Client: The target is the flagellar protein FliS from Bacillus sp. FJAT-27225: MDIETLEELLLGNTGLLISLRMGDGVQQVKVSQIIEVIDHLSEEWAESESIPKKAANLFVDLYAAAYSTLGLYSEEEMIRIEDAVDKIMDSVRKCWSDKTV

The starting nanobody is: QVQLQESGGGLVQAGGSLRLSCATSTHLSDILIMAWFRQAPGKEREFVAVLNLDTGATDYANSVKNRFTISRDNAKNTVYLQMNSLKPEDTAVYYCAARPKDQAPGGGVRSLNWGQGTQVTVSS

Folding the sequences together gives this model.
Amino acid sequence: MDIETLEELLLGNTGLLISLRMGDGVQQVKVSQIIEVIDHLSEEWAESESIPKKAANLFVDLYAAAYSTLGLYSEEEMIRIEDAVDKIMDSVRKCWSDKTV
Amino acid sequence: QVQLQESGGGLVQAGGSLRLSCATSTHLSDILIMAWFRQAPGKEREFVAVLNLDTGATDYANSVKNRFTISRDNAKNTVYLQMNSLKPEDTAVYYCAARPKDQAPGGGVRSLNWGQGTQVTVSS
């Protein structure tokens, strides 16, 4: 599991952000895969004072890009998308949380 | 299969405007989503704008928000991209794409109906 796998899951042919923009909604299997990769990367970076610039580039607009698609969907779909994005962002925040002693 | 033809590209000075057109072979009422993508030399194709033809809802890439506007003309079966305040960074081949209402979801960008593209060049 690496940053290139995460990029594919987000922006690839059927990636999360692409699917959201195209009206395909959110797939829970994709959400779970994204969370798993981010949590793994967070553990890999836990002893570091930094994260890769490529990771920062993927994360910086993730929430805003996903949120902006909500107008394309019904209220029921919006709730599912918001829930999925919130869970993903919980994992993203782990990537720069201070290590605990 | 929906056939798409882009037009309206060209050379323009920075700060200028262009309007791109995407003519469709079918009635717009048969299409759920119309979108614009662009591809600069040496870069991957990137999302620009999307219009839901049933609801009228739109979404834009952050880099073009407030400068570009997607719109439609049902009588002409055409979708437009109005591009204002153009920057050299907007230089790319612009593609329109469509998802017909009868197409199953989940096929990704490769399953969309694509046009052939139109070149936009913004000089400094």

How does it sit?

Consultant: All structures and outcomes here are computed, not measured. The binder's Ile33, Phe37, Phe47 and Leu112 surround target Met22. In CDR2, Val50 and Ala57 rest against target Leu72, and Asp59 hydrogen-bonds to target Ser68. In CDR3, Arg99 forms a salt bridge with target Asp24, while the loop's backbone hydrogen-bonds to target Asp24 and Asn13.

Client: What do G106Y, G108L and R110L do together in CDR3?

Consultant: They are predicted to destabilize the complex greatly. Binder Gly106 and Arg110 originally bond through their backbones to target Asp24 and Asn13, with Gly108 grazing the same patch. The variant cannot be placed reliably, and no single edit can be blamed.

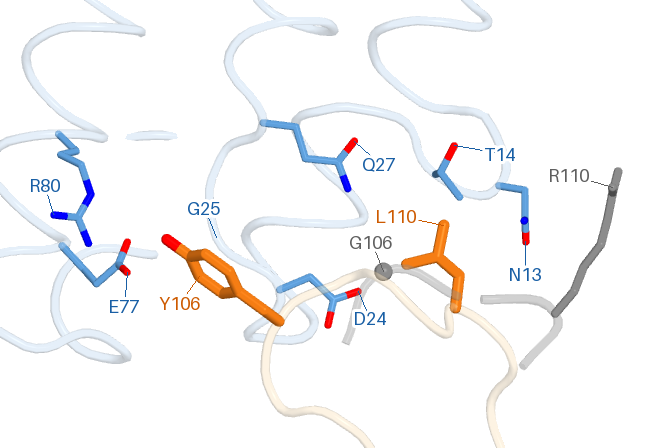
G106Y and R110L laid onto the earlier pose near target Asn13 and Asp24, with old side chains gray, new ones orange and target residues blue. These views use one predicted model apiece and draw its polar contacts as dashes; only those that persist from model to model count as bonds in the text.

Client: And D59E, in CDR2?

Consultant: It is computed to be strongly unfavorable. Binder Asp59 bonds to target Ser68, whereas glutamate yields no dependable pose. Keeping the charge is apparently not enough.

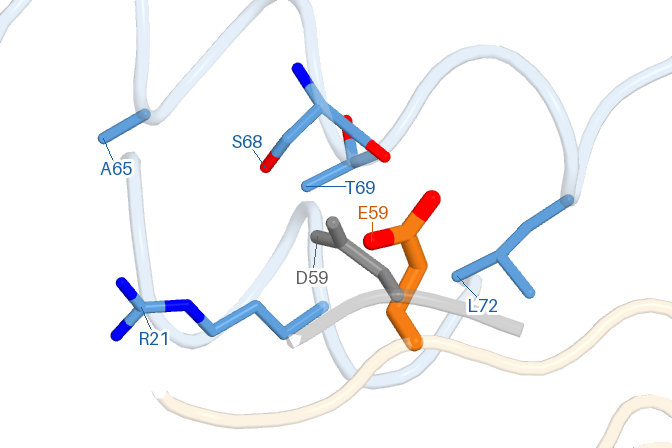
D59E beside target Arg21, Ser68 and Thr69.

Client: What about D59R?

Consultant: That variant is predicted to bind more weakly, so the starting design remains the incumbent. Its placement is uncertain, leaving no clear replacement for the bond to target Ser68. Perhaps long, flexible, charged side chains suit this spot poorly.

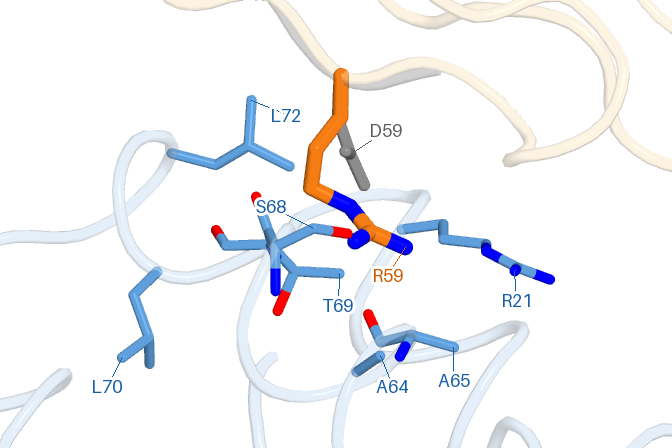
D59R laid onto the earlier pose near target Arg21, Ser68 and Leu72.

Client: How does N52R, also in CDR2, fare?

Consultant: It is predicted to stabilize the complex and is carried forward. Binder Asn52 only grazes target Leu72, while arginine lies against it and bonds to its backbone, probably thanks to its longer reach. Binder Gly107 also gains a backbone bond to target Asn13, though binder Arg99 loses its bond to target Gly23.

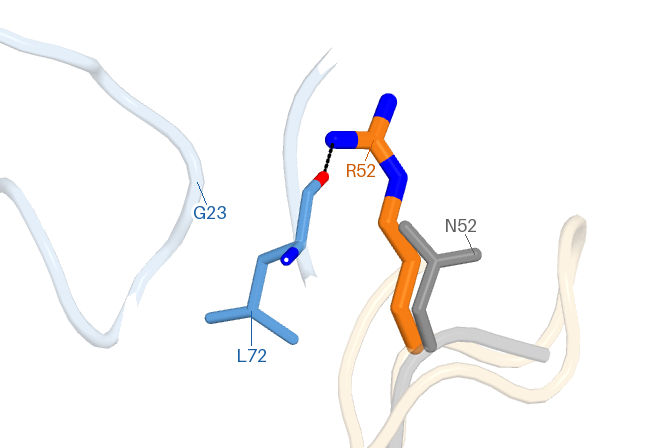
N52R with target Gly23 and Leu72.

Client: Suppose T58V, D59E and R110K are added to that.

Consultant: The combination is predicted to be very harmful. In the incumbent, Thr58 skims target Leu72, Asp59 bonds to target Ser68 and Arg110 to target Asn13; the variant has no trustworthy pose. D59E is a plausible cause given its earlier result, but it is not isolated here.

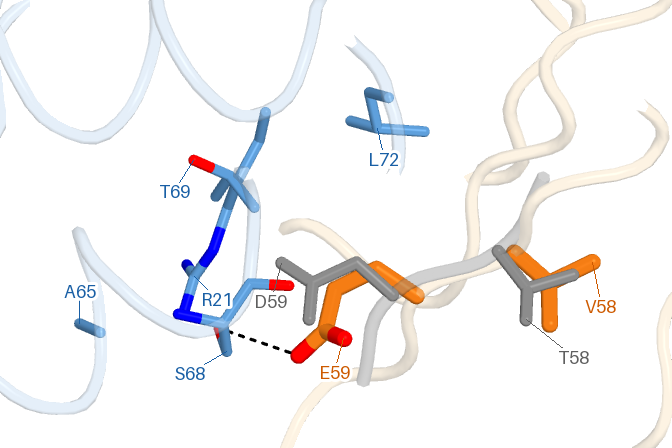
D59E and T58V near target Ser68, Thr69 and Leu72.

Client: What does P105H do in CDR3?

Consultant: It is computed to be unfavorable. Proline and histidine alike only brush target Asp24. Binder Arg99 gains a bond to the backbone of target Met22, while binder Gly107 loses its bond to target Asn13, so proline's rigid ring may help shape the loop.

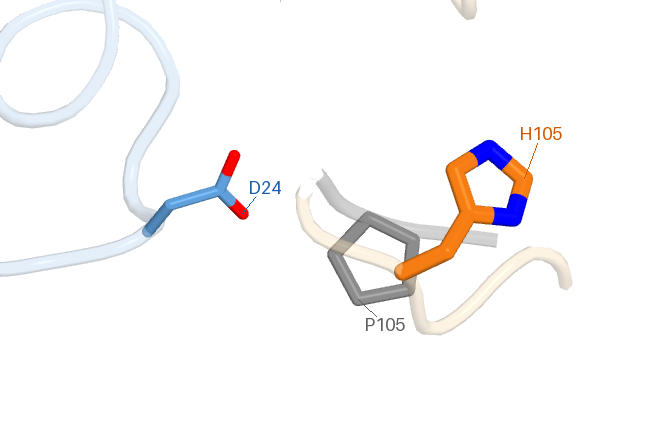
P105H beside target Asp24.

Client: And G106Y by itself?

Consultant: This variant is predicted to bind far more weakly. Binder Gly106 bonds through its backbone to target Asp24, but tyrosine finds no lasting contact. The binder shifts, and its Gly107, Val109 and Arg110 lose backbone bonds to target Asn13. The loop may need glycine's small size or flexibility.

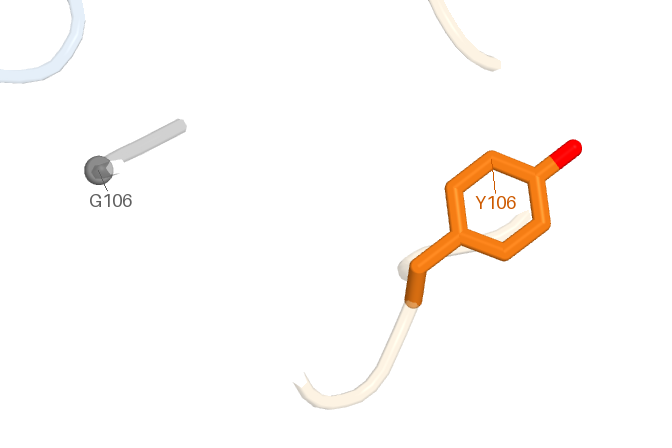
G106Y with the old binder laid onto the new pose and no target residue near enough to draw.

Client: What happens with T55R in CDR2?

Consultant: It is predicted to be helpful and joins the incumbent. Binder Thr55 has no consistent contact, whereas arginine leans on target Tyr73 and bonds to its backbone, suggesting that a long hydrogen-bond donor can span the gap. Binder Arg99 gains a bond to target Met22, and binder Gly107 loses its bond to target Asn13.

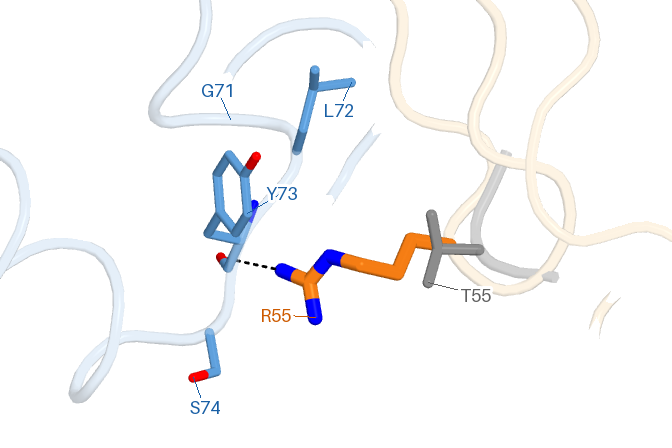
T55R near target Leu72, Tyr73 and Ser74.

Client: And nearby A57N?

Consultant: It is predicted to destabilize the complex severely. Binder Ala57 touches target Leu72; asparagine keeps that contact and adds a hydrogen bond to the backbone of target Gly71. These contacts do not explain the loss, though burying a polar amide might cost more than its bond repays.

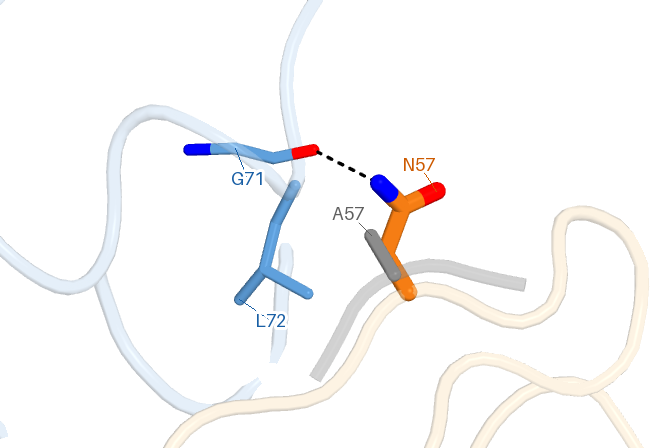
A57N with target Gly71 and Leu72.

Client: What about R55M, G107P and L112F together?

Consultant: They are computed to be highly unfavorable. In the incumbent, Arg55 bonds to target Tyr73, Gly107 skims target Asn13 and Thr14, and Leu112 meets target Met22. Methionine cannot donate arginine's bond and proline restricts the backbone, but with no reliable pose the cause stays open.

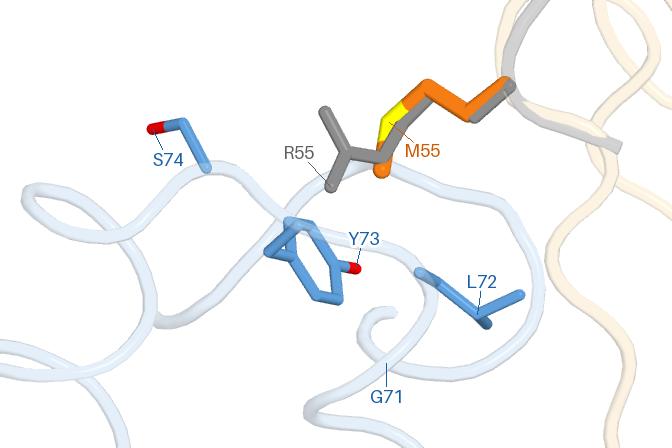
R55M laid onto the earlier pose near target Leu72, Tyr73 and Ser74.

Client: How does P105H fare now that the binder carries Arg55?

Consultant: Here it is predicted to be very harmful. Both residues again make only glancing contact with target Asp24, so the contacts offer no explanation. An effect on loop shape remains possible.

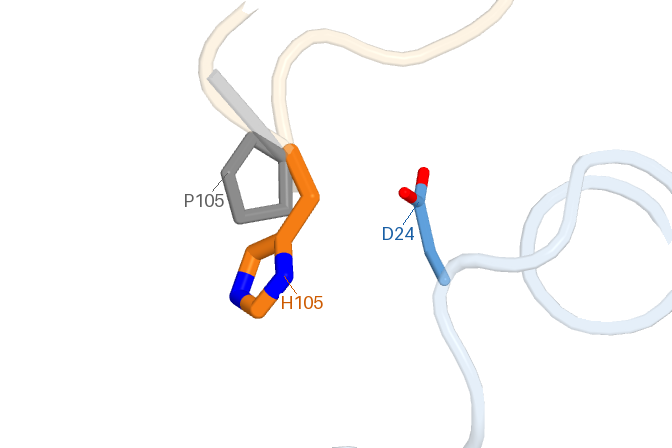
P105H next to target Asp24.

Client: And R110H, in CDR3?

Consultant: It is predicted to be harmless but brings no gain, so the incumbent keeps Arg110. Arginine bonds to target Asn13 through its backbone, and histidine also touches and bonds to that residue. Arginine's charge seems dispensable here.

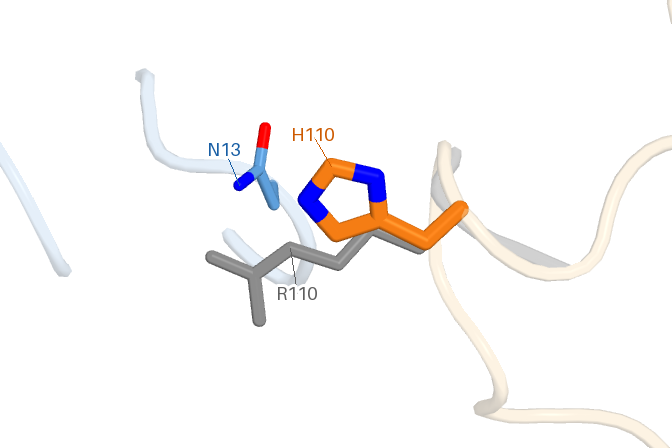
R110H beside target Asn13.

Client: What comes of P105H, G108A and L112M in the same loop?

Consultant: The variant is predicted to bind much more weakly. Binder Pro105 and Gly108 make only light contact beforehand, and Leu112 rests on target Met22; afterward the binder has no convincing placement. P105H is unfavorable alone, so the other edits cannot be judged.

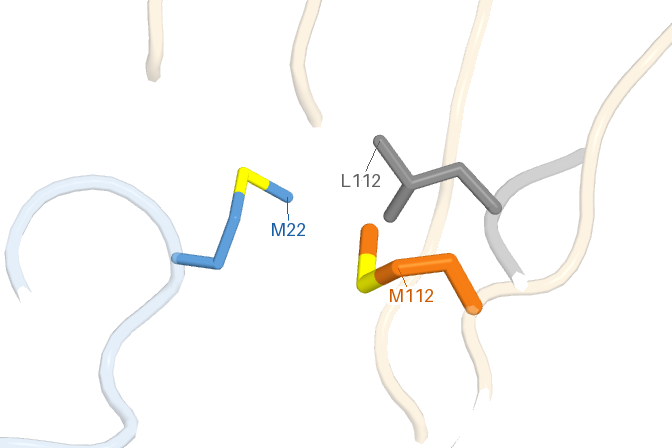
L112M with target Met22.

Client: And R99K, R110E and L112Y, all in CDR3?

Consultant: Together they are predicted to stabilize the complex, and all are kept. Binder Lys99 retains the salt bridge to target Asp24 but drops arginine's bond to target Met22. Binder Glu110 lacks arginine's steady contact with target Asn13. Binder Tyr112 touches target Met22 as leucine does, and adds contact with target Ile18 and a hydrogen bond to target Asp24. A ring tipped with a hydroxyl may suit this partly nonpolar patch, but the credit belongs to the set.

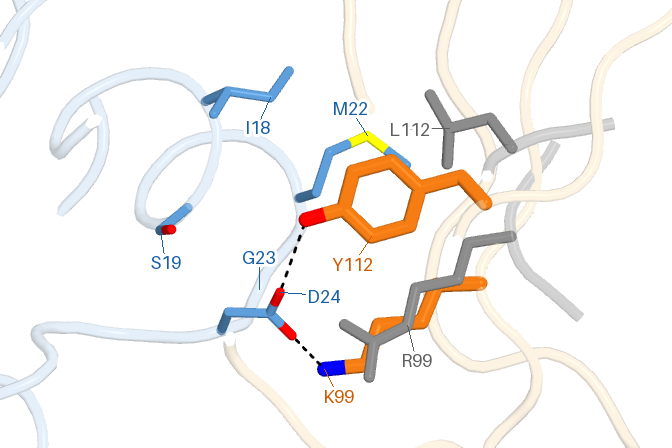
R99K and L112Y near target Ile18, Met22 and Asp24.

Client: What does A35Y do in CDR1?

Consultant: It is predicted to be harmful. Binder Ala35 now touches target Met22, and tyrosine adds a bond to that residue's backbone. However, binder Ile33 and Phe37 lose their hold on the methionine, even as binder Phe47 gains contact. The large ring probably crowds its neighbors.

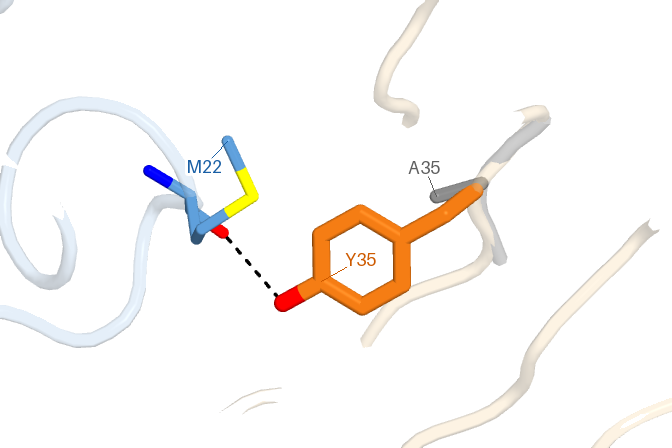
A35Y beside target Met22, with the old binder laid onto the new pose.

Client: And D59Y, in CDR2?

Consultant: This variant is predicted to bind more tightly and becomes the incumbent. Like aspartate, binder Tyr59 bonds to target Ser68 and touches target Leu72, but it also reaches target Arg21 and Thr69. A neutral, rigid ring may cover this surface in a way that glutamate and arginine cannot.

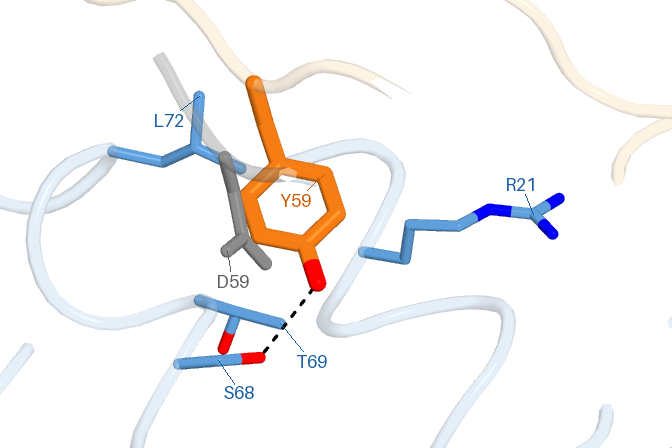
D59Y among target Arg21, Ser68, Thr69 and Leu72.

Client: Which design is best overall?

Consultant: The one carrying N52R, T55R, D59Y, R99K, R110E and L112Y: QVQLQESGGGLVQAGGSLRLSCATSTHLSDILIMAWFRQAPGKEREFVAVLRLDRGATYYANSVKNRFTISRDNAKNTVYLQMNSLKPEDTAVYYCAAKPKDQAPGGGVESYNWGQGTQVTVSS

It is predicted to bind far more tightly than the start, with a confidently modelled interface. Some contacts have rearranged: binder Arg52 now bonds to the backbone of target Gly23 and forms a salt bridge with target Glu77, binder Glu110 contacts target Asn13, and binder Tyr112 rests only on target Met22.

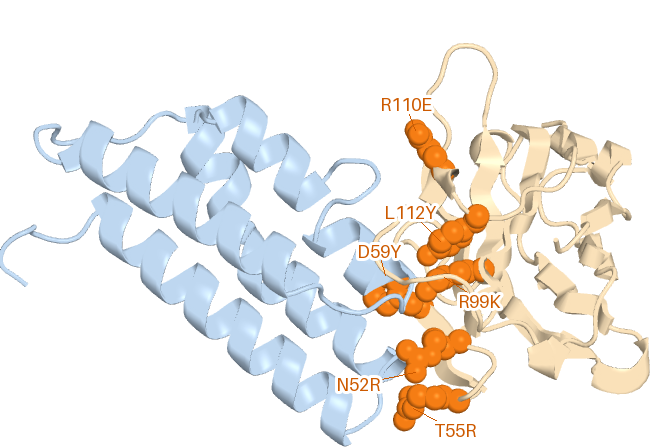
The whole final complex, with the target pale blue, the binder pale orange and side chains that differ from the start as orange spheres.

Client: So what does this target want from a binder?

Consultant: The predictions favor a nonpolar cradle for target Met22, built from binder Ile33, Phe37, Phe47, Val50, Val109 and Tyr112. In CDR2 they favor long hydrogen-bond donors, the arginines at 52 and 55, reaching the target's backbone, and tyrosine at 59 covering the surface around target Ser68. In CDR3 they favor a positive side chain at 99 facing target Asp24, and a loop whose backbone can bond to target Asp24 and Asn13. That argues for keeping binder Pro105 and Gly106, while position 110 appears more tolerant.

On the binder, they disfavor tyrosine at 35 or 106, histidine at 105, asparagine in place of the small Ala57, and glutamate or arginine at 59. As A57N and A35Y show, an added hydrogen bond does not by itself mean tighter predicted binding.